# Changing an antibody Fv against a Crocosphaera helix-turn-helix protein

The target is an HTH cro/C1-type domain-containing protein from Crocosphaera, or possibly one domain of it: MNLKQLREEAGLRAEEAAFKLEIALSTLRNWESGKHKPTMTPHQFANVLKIYQCTLDDFCQAMDESMGLIKK

The starting Fv is: VH: EVQLVQSGAEVKKPGDSLKISCKGSGYTFTDSSIGWVRQKPGKGLEWMGIIFIEGDRTRYSPSSLGQVSISVDKSISTAYLQWSSLKASDTAMYYCARVQRLSLIRPDKEYKGYWGQGTLVTVSS VL: QSVLTQPPSVSAAPGQKVTISCSGSNSDLAFLFFSWYQQLPETAPKLLIYEDNKRASGIPDRFSGSKSGTSATLGITGLQTGDEADYYCGTGGNIGRRAVFGTGTKVTVL

Predicted starting complex, target first:
């Protein structure tokens, strides 16, 4: 599961997710496309888990898939 | 009005196949997910799995994985729960539920859980 | 699948307050929303509380939810005979991805 799928399974549109995460929509889309690696503070990361309703492991695996670091 | 209508009660024997249904109406079926919950006689609620209809992705609980199949027919707005070989331990009430997330803030709109009426499945020799 | 533990039963006289706890040991629960459901005899469950503390449409304000860490609590004030039912907590129910239900609590009105 990649970052886009993780967000979609959480029932969030990209615009809503970007607003709740307090980031630009373009930043979120660059994360999901793998153009940019997500970087954030620990508090921002805790907020991501709450907004996406996912586990730490789920987000990290999704990030790696979106970045092309793991296949399949 | 949003409704989830399930197929009728079933009386089966061990080894029988079975497919029960959950038909959604009053909303755009592909905009949400359908989850399945079972309740064995005298027991609590147990989540079985979910289908994310638009993406055609399924997730199962550990106890349901490999034991049942969740599917959808989008053309008739119907989700299914299916066994290839029933066991006596499959005797339970089975509920479908519409899984809806608030994608926007809607302070003046209602948010309800929508559940089917249940399908009683009895498996006995 | 993780276990959410609830007391098997609680009871009180009409007009009193009851609380129902729901706890699990998985630290991921700190980031997951809790929901609460009422199940009257012979009926489908009914959503009471979602996203830890938000009441579903049509649920009176004498029902309340809260969360602390990996534990959630349902409060029922002004207890009525019609509140006699089974109550379940759950996580992931509104998301569906990692849904799990608590062990259930029977509320008895004395």
């Amino acid at each position: 599961m990649n970052l886009k799928q993780l967000r979609e399974e959480a029932g969030l549109r990209a615009e809503e997710a970007a607003f709740k995460l307090e980031i630009a929509l373009s930043t979120l889309r660059n994360w999901e496309s793998g153009k940019h690696k997500p970087t954030m503070t620990p508090h921002q990361f805790a907020n991501v888990l709450k907004i996406y309703q996912c586990t730490l492991d789920d987000f990290c695996q999704a990030m790696d898939e979106s970045m092309g670091l793991i296949k399949k | 009005e949003v409704q989830l209508v399930q197929s009728g009660a079933e009386v089966k024997k061990p080894g029988d196949s079975l497919k029960i249904s959950c038909k959604g109406s009053g909303y755009t079926f592909t905009d949400s997910s359908i989850g399945w919950v079972r309740q064995k006689p005298g027991k609590g609620l147990e989540w079985m799995g979910i289908i994310f209809i638009e993406g055609d992705r399924t997730r199962y609980s550990p106890s349901s994985l490999g034991q049942v199949s969740i599917s959808v027919d989008k053309s008739i707005s119907t989700a299914y729960l299916q066994w290839s070989s029933l066991k006596a331990s499959d005797t339970a009430m089975y509920y479908c539920a519409r899984v809806q997330r608030l994608s926007l803030i809607r302070p003046d709109k209602e948010y309800k859980g929508y559940w089917g009426q249940g399908t009683l499945v009895t498996v006995s020799s | 699948q993780s276990v959410l533990t609830q007391p098997p039963s609680v009871s009180a006289a009409p007009g009193q307050k009851v609380t129902i706890s729901c706890s699990g040991s998985n630290s991921d629960l700190a980031f997951l929303f809790f929901s609460w459901y009422q199940q009257l005899p012979e009926t489908a469950p009914k959503l009471l509380i979602y996203e830890d503390n938000k009441r579903a449409s049509g649920i009176p304000d004498r029902f309340s939810g809260s969360k602390s860490g990996t534990s959630a609590t349902l409060g029922i004030t002004g207890l009525q005979t019609g509140d006699e039912a089974d109550y379940y907590c759950g996580t992931g129910g509104n998301i569906g991805r990692r849904a799990v239900f608590g062990t259930g609590t029977k509320v008895t009105v004395l």

The site spans two target regions. VH covers Met1, Gln5 and the stretch from Glu9 to Gly11, while VL mainly covers helical Ala46, Leu49 and Lys50, the loop around Gln53, and Asp58.

Numbering is sequential along each chain. Antibody residues are marked VH or VL, and their contact partners belong to the target. All structures and binding effects are computed, and none has been tested experimentally. Each candidate is compared with the working design, the best so far.

## Candidate 1

With VH Arg101→Asn and VL Phe31→Leu, predicted binding is reduced. The arginine in CDR-H3 rests against Ala10 and Gly11, and the phenylalanine in CDR-L1 covers Ala46, Leu49 and Lys50. Leucine may cover that patch less well, but the candidate yields no reliable structure to check.

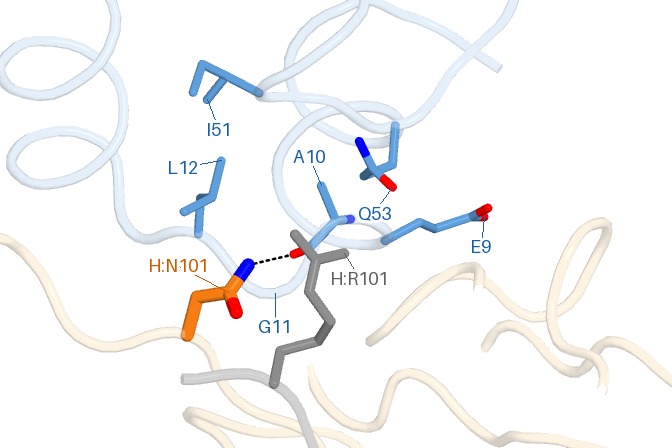
VH Arg101→Asn near target Ala10 and Gly11, with the old side chain gray, the new one orange and target residues blue. Throughout, dashed lines are the polar contacts of just the one model drawn; the description keeps to bonds found in a majority of the models.

## Candidate 2

Pairing VH Phe52→Tyr with VH Arg101→Asn leaves predicted affinity about the same. Tyrosine, in CDR-H2, lies against Glu9 as phenylalanine does, and asparagine keeps Gly11 while losing Ala10. A positive charge at VH 101 seems dispensable.

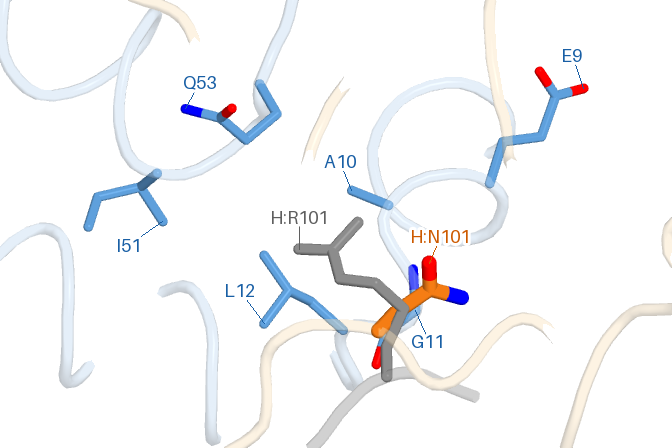
VH Arg101→Asn with target Glu9, Ala10 and Gly11.

## Candidate 3

VH Arg101→His and VH Lys109→Glu have little predicted effect. Histidine retains only the Gly11 contact, while VH Ser103 gains a hydrogen bond to that residue's backbone. Neither side chain at VH 109 steadily touches the target, which may explain why reversing its charge is tolerated.

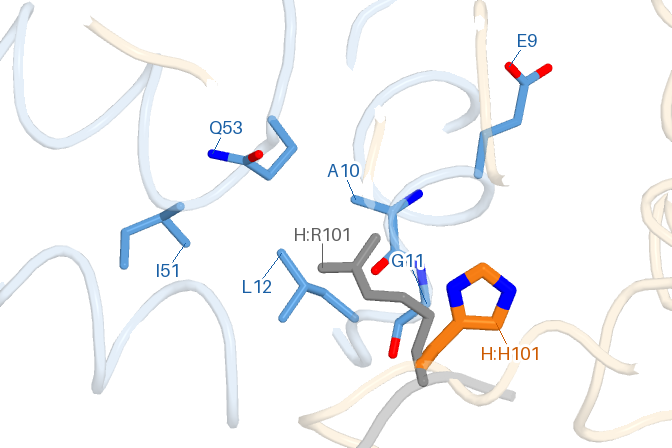
VH Arg101→His beside target Ala10 and Gly11.

## Candidate 4

The calculation strongly disfavors VL Ala30→Glu with VL Leu32→Arg. The alanine has no lasting target contact, whereas the leucine sits against Gln53. New charges may disturb this part of CDR-L1, although the binding geometry is too uncertain to tell.

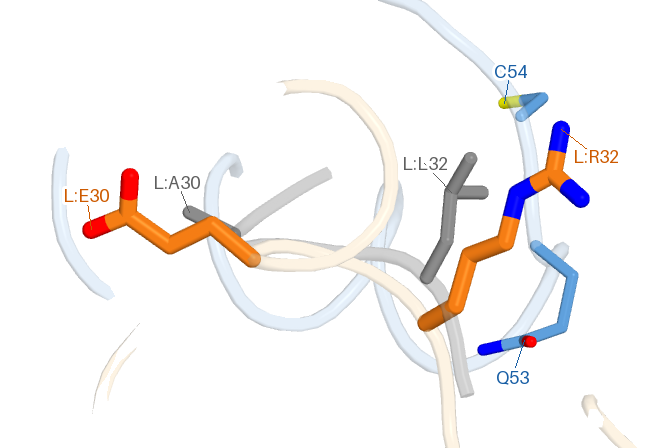
VL Leu32→Arg and VL Ala30→Glu with target Gln53 and Cys54.

## Candidate 5

For VL Asp28→Gln and VL Leu32→Tyr, predicted affinity is much lower. Both replace CDR-L1 residues that touch the target loop, aspartate at Thr55 and leucine at Gln53. Larger side chains might fit poorly here, but no dependable complex emerges.

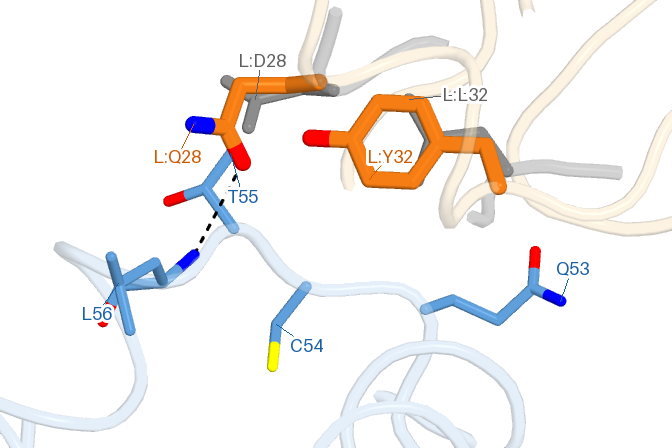
VL Leu32→Tyr and VL Asp28→Gln near target Gln53 to Leu56.

## Candidate 6

Combining VH Leu102→Ile with VL Leu32→Met is computed to be unfavorable. VH Leu102 makes no steady contact, and the new contacts are unresolved. Even hydrophobic methionine may be a poor substitute against Gln53, hinting that leucine's shape matters, though the VH change could also contribute.

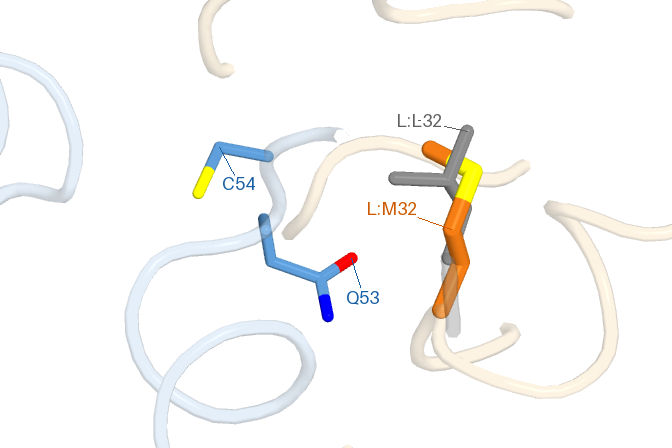
VL Leu32→Met beside target Gln53 and Cys54.

## Candidate 7

The predicted effect of VH Phe52→Lys and VH Arg57→His is strongly negative. Both original residues lie against Glu9, and the arginine also forms a salt bridge with it and touches Gln5. The model cannot place this candidate reliably, but lysine appears unable to make up for the lost ring and arginine.

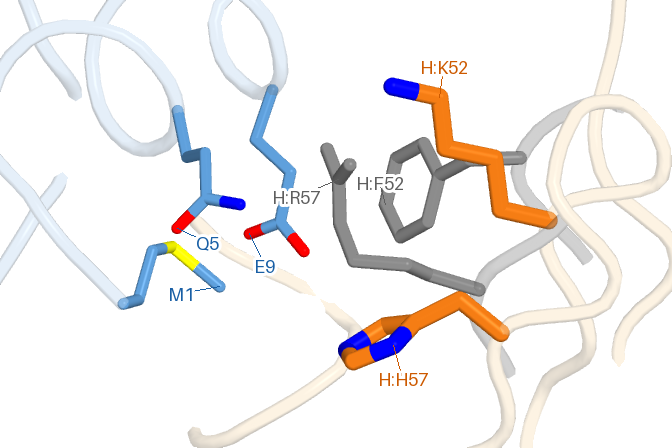
VH Arg57→His and VH Phe52→Lys with target Met1, Gln5 and Glu9.

## Candidate 8

VH Arg101→Asn together with VH Ser103→Ala lowers predicted affinity. Asparagine again keeps only Gly11. Serine grazes Gly11 and Glu16, whereas alanine just brushes Lys20, and the Lys50 contact passes from VL Phe31 to VL Phe33. Since asparagine is tolerated in candidate 2, the lost serine hydroxyl is the likelier cause.

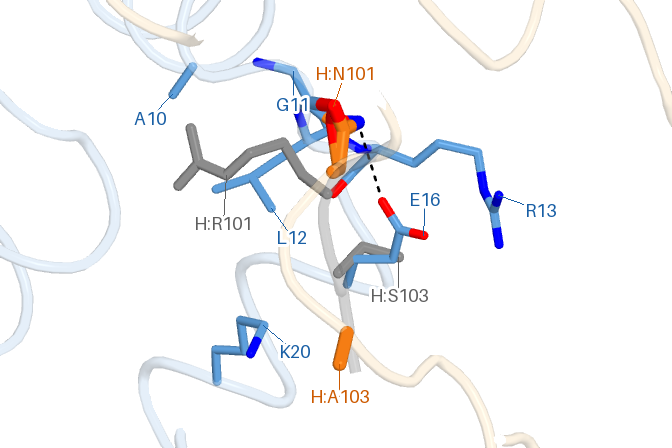
VH Arg101→Asn and VH Ser103→Ala near target Gly11, Glu16 and Lys20, with the old binder laid onto the new pose.

## Candidate 9

With VH Arg101→Met and VL Leu32→Asp, predicted binding is greatly reduced. No trustworthy structure shows what replaces the old contacts with Ala10, Gly11 and Gln53. VH 101 accepts other residues, so suspicion falls on VL 32, where every replacement accompanies a loss, though always alongside another change.

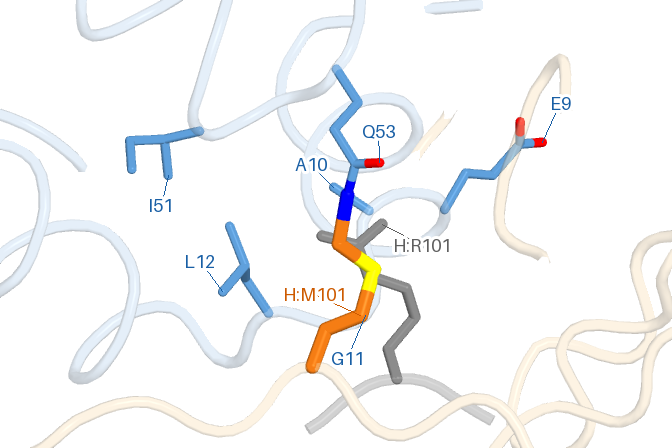
VH Arg101→Met near target Ala10 and Gly11.

## Candidate 10

VH Phe52→Trp and VL Phe33→Tyr are disfavored by the calculation. Tryptophan adds a hydrogen bond to the Glu9 backbone, and tyrosine keeps its hold on Gln53 while reaching Lys50. However, VL Phe31 loses Ala46 and Lys50, and VL Ile95 loses Gln53. Target Arg13 gains a salt bridge with VH Asp31 but also meets the like-charged VH Arg101. The larger side chains may cost more in nearby packing than they add.

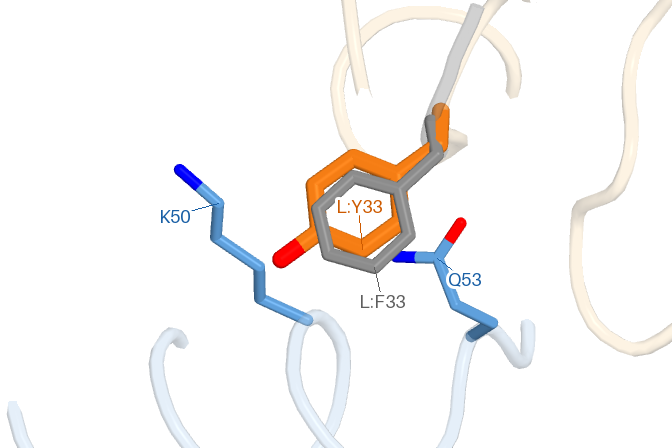
VL Phe33→Tyr with target Lys50 and Gln53.

## Candidate 11

Predicted affinity is lower for VH Ser103→Leu with VL Phe33→Leu. The serine only skims the target, but the phenylalanine lies against Gln53 and hydrogen bonds to it through its own backbone. Losing the ring or the serine hydroxyl could be responsible, and the new arrangement remains uncertain.

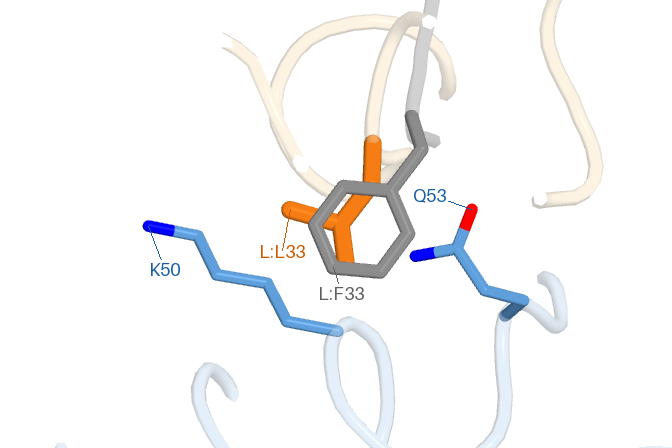
VL Phe33→Leu beside target Lys50 and Gln53.

## Candidate 12

VH Arg59→His and VH Leu104→Lys improve predicted binding. In CDR-H2, arginine touches Met1 and forms a salt bridge with Glu9, whereas histidine packs against Glu9 and hydrogen bonds to it. In CDR-H3, leucine only grazes Glu16, while lysine lies against it and bonds through its own backbone.

Glu9 already pairs with VH Arg57 and VL Arg97, so a compact polar ring may suit it better than another arginine. Either change could supply the gain, and both enter the working design.

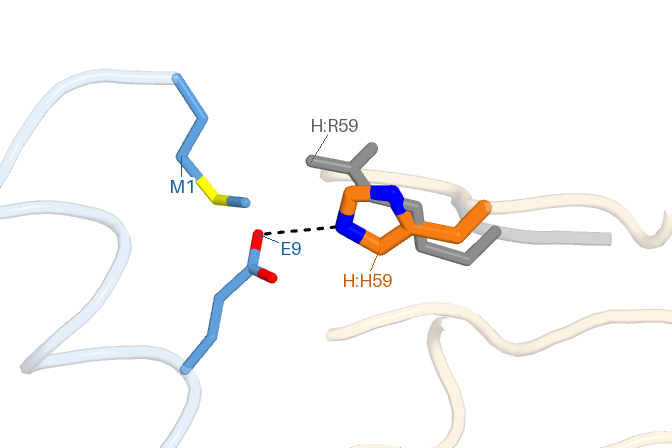
VH Arg59→His with target Met1 and Glu9.

## Candidate 13

The predicted effect of VH Arg101→Lys and VL Phe31→Thr is negative. Lysine preserves the Gly11 contact. Threonine keeps the backbone hydrogen bond to Gln53 and still touches Leu49, but trades Ala46 for Lys50. Together with candidate 1, this suggests the helical patch prefers a broad aromatic side chain.

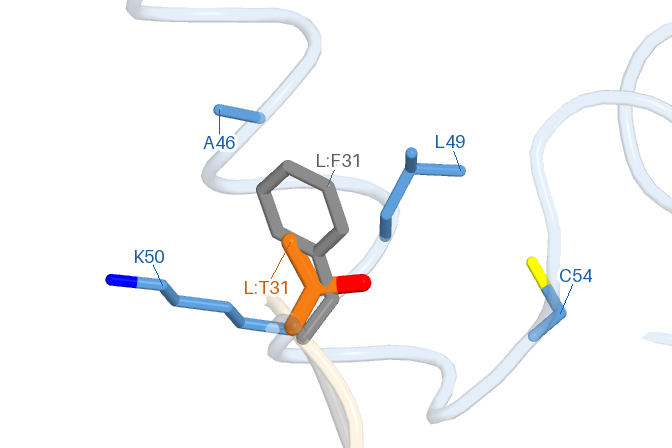
VL Phe31→Thr against target Ala46, Leu49 and Lys50.

## Candidate 14

Reverting VH His59→Arg while adding VL Ile95→Leu is computed to be highly unfavorable. A salt bridge replaces histidine's hydrogen bond and packing at Glu9, and leucine loses isoleucine's faint contacts with Glu9, Tyr52 and Gln53. VH Arg57 gains a salt bridge with Glu8, but VL Arg97 loses Met1 and its Asp58 salt bridge, and VH Arg101 approaches positive Arg13. This supports histidine at VH 59 without isolating its contribution.

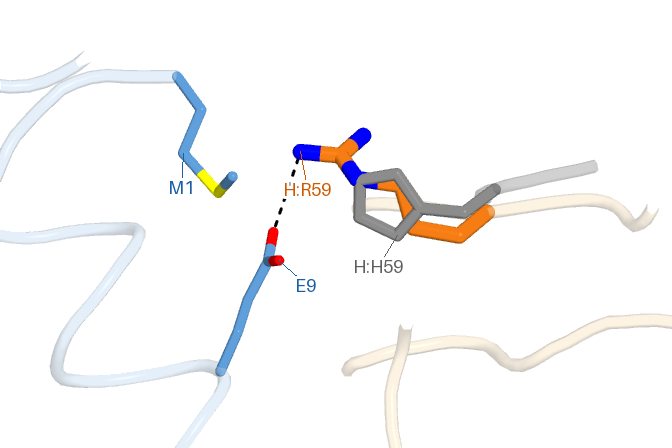
VH His59→Arg near target Met1 and Glu9.

## Candidate 15

VH Arg57→Met and VL Arg97→Lys sharply reduce predicted binding. Methionine keeps Gln5 but loses Glu9. In CDR-L3, arginine packs against Met1 and forms salt bridges with Glu9 and Asp58, whereas lysine only brushes Met1 and Asp58. Charge alone seems insufficient here, perhaps because lysine lacks arginine's reach and broad guanidinium group.

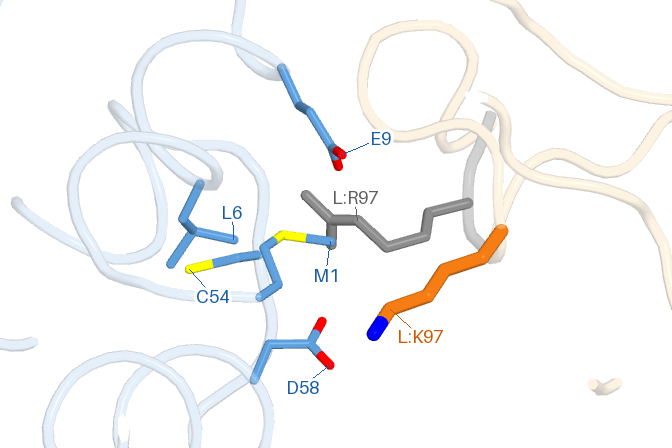
VL Arg97→Lys with target Met1, Glu9 and Asp58.

## Candidate 16

With VH Arg101→Pro and VL Ile95→His, predicted affinity is higher. Proline touches Ala10 as well as Gly11. Where isoleucine makes only glancing contact, histidine packs against Ala10 and Gln53 and hydrogen bonds to the Tyr52 backbone. VH Ser103 now bonds to the Ala10 backbone and touches Leu12, and VH Arg57 gains a salt bridge with Glu8.

Proline may steady CDR-H3 while histidine links the two target regions, though their effects cannot be separated. Both changes are kept.

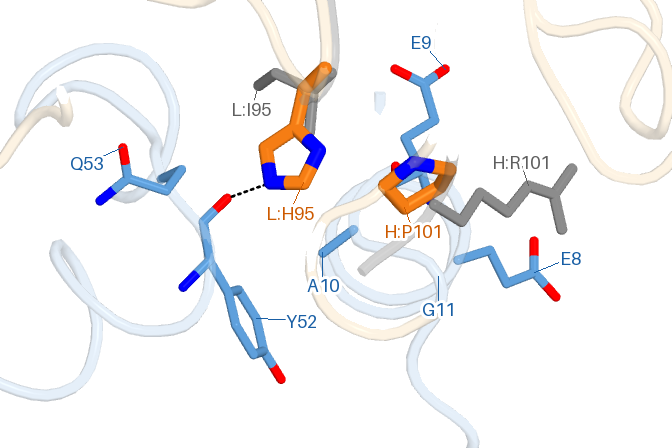
VL Ile95→His and VH Arg101→Pro with target Ala10, Gly11, Tyr52 and Gln53.

## The resulting design

Candidate 16 is the best overall, carrying VH Arg59→His, VH Arg101→Pro, VH Leu104→Lys and VL Ile95→His. Its predicted binding is far better than the starting Fv's, and its interface is modeled with moderate confidence.

Its sequence is: VH: EVQLVQSGAEVKKPGDSLKISCKGSGYTFTDSSIGWVRQKPGKGLEWMGIIFIEGDRTHYSPSSLGQVSISVDKSISTAYLQWSSLKASDTAMYYCARVQPLSKIRPDKEYKGYWGQGTLVTVSS VL: QSVLTQPPSVSAAPGQKVTISCSGSNSDLAFLFFSWYQQLPETAPKLLIYEDNKRASGIPDRFSGSKSGTSATLGITGLQTGDEADYYCGTGGNHGRRAVFGTGTKVTVL

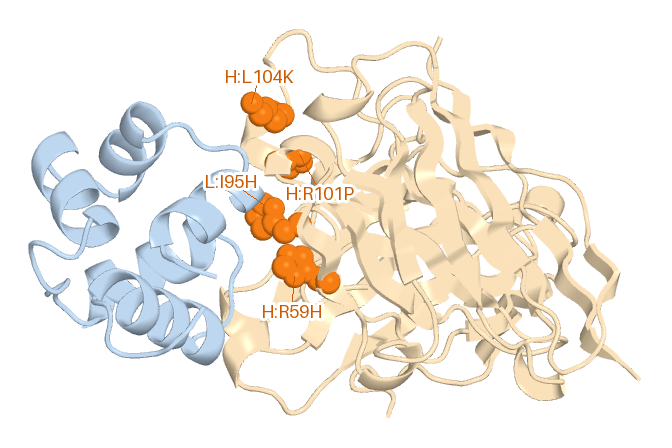
The whole final complex, with the target pale blue, the binder pale orange and side chains that differ from the start shown as orange spheres.

## What this target wants

At the acidic residues, the predictions favor arginine at VH 57 for Glu8 and Glu9, and at VL 97 for Asp58, which also pairs with VL Arg98. Glu9 is further served by an aromatic ring at VH 52 and a hydrogen-bonding histidine at VH 59.

Around Ala10 and Gly11, they favor compact proline at VH 101 and serine at VH 103 to bond with the target backbone, with VH Lys104 ending up against Gly11. On the helical patch and Gln53 loop, they favor VL Phe31, Leu32 and Phe33, joined by a polar ring at VL 95 that reaches the Tyr52 backbone.

The calculations argue against replacing VH Arg57 or VL Arg97, shrinking the CDR-L1 phenylalanines, changing VL Leu32, removing the VH Ser103 hydroxyl, or bringing positive charge close to target Arg13. Because every candidate combines changes, these preferences for individual positions remain inferences.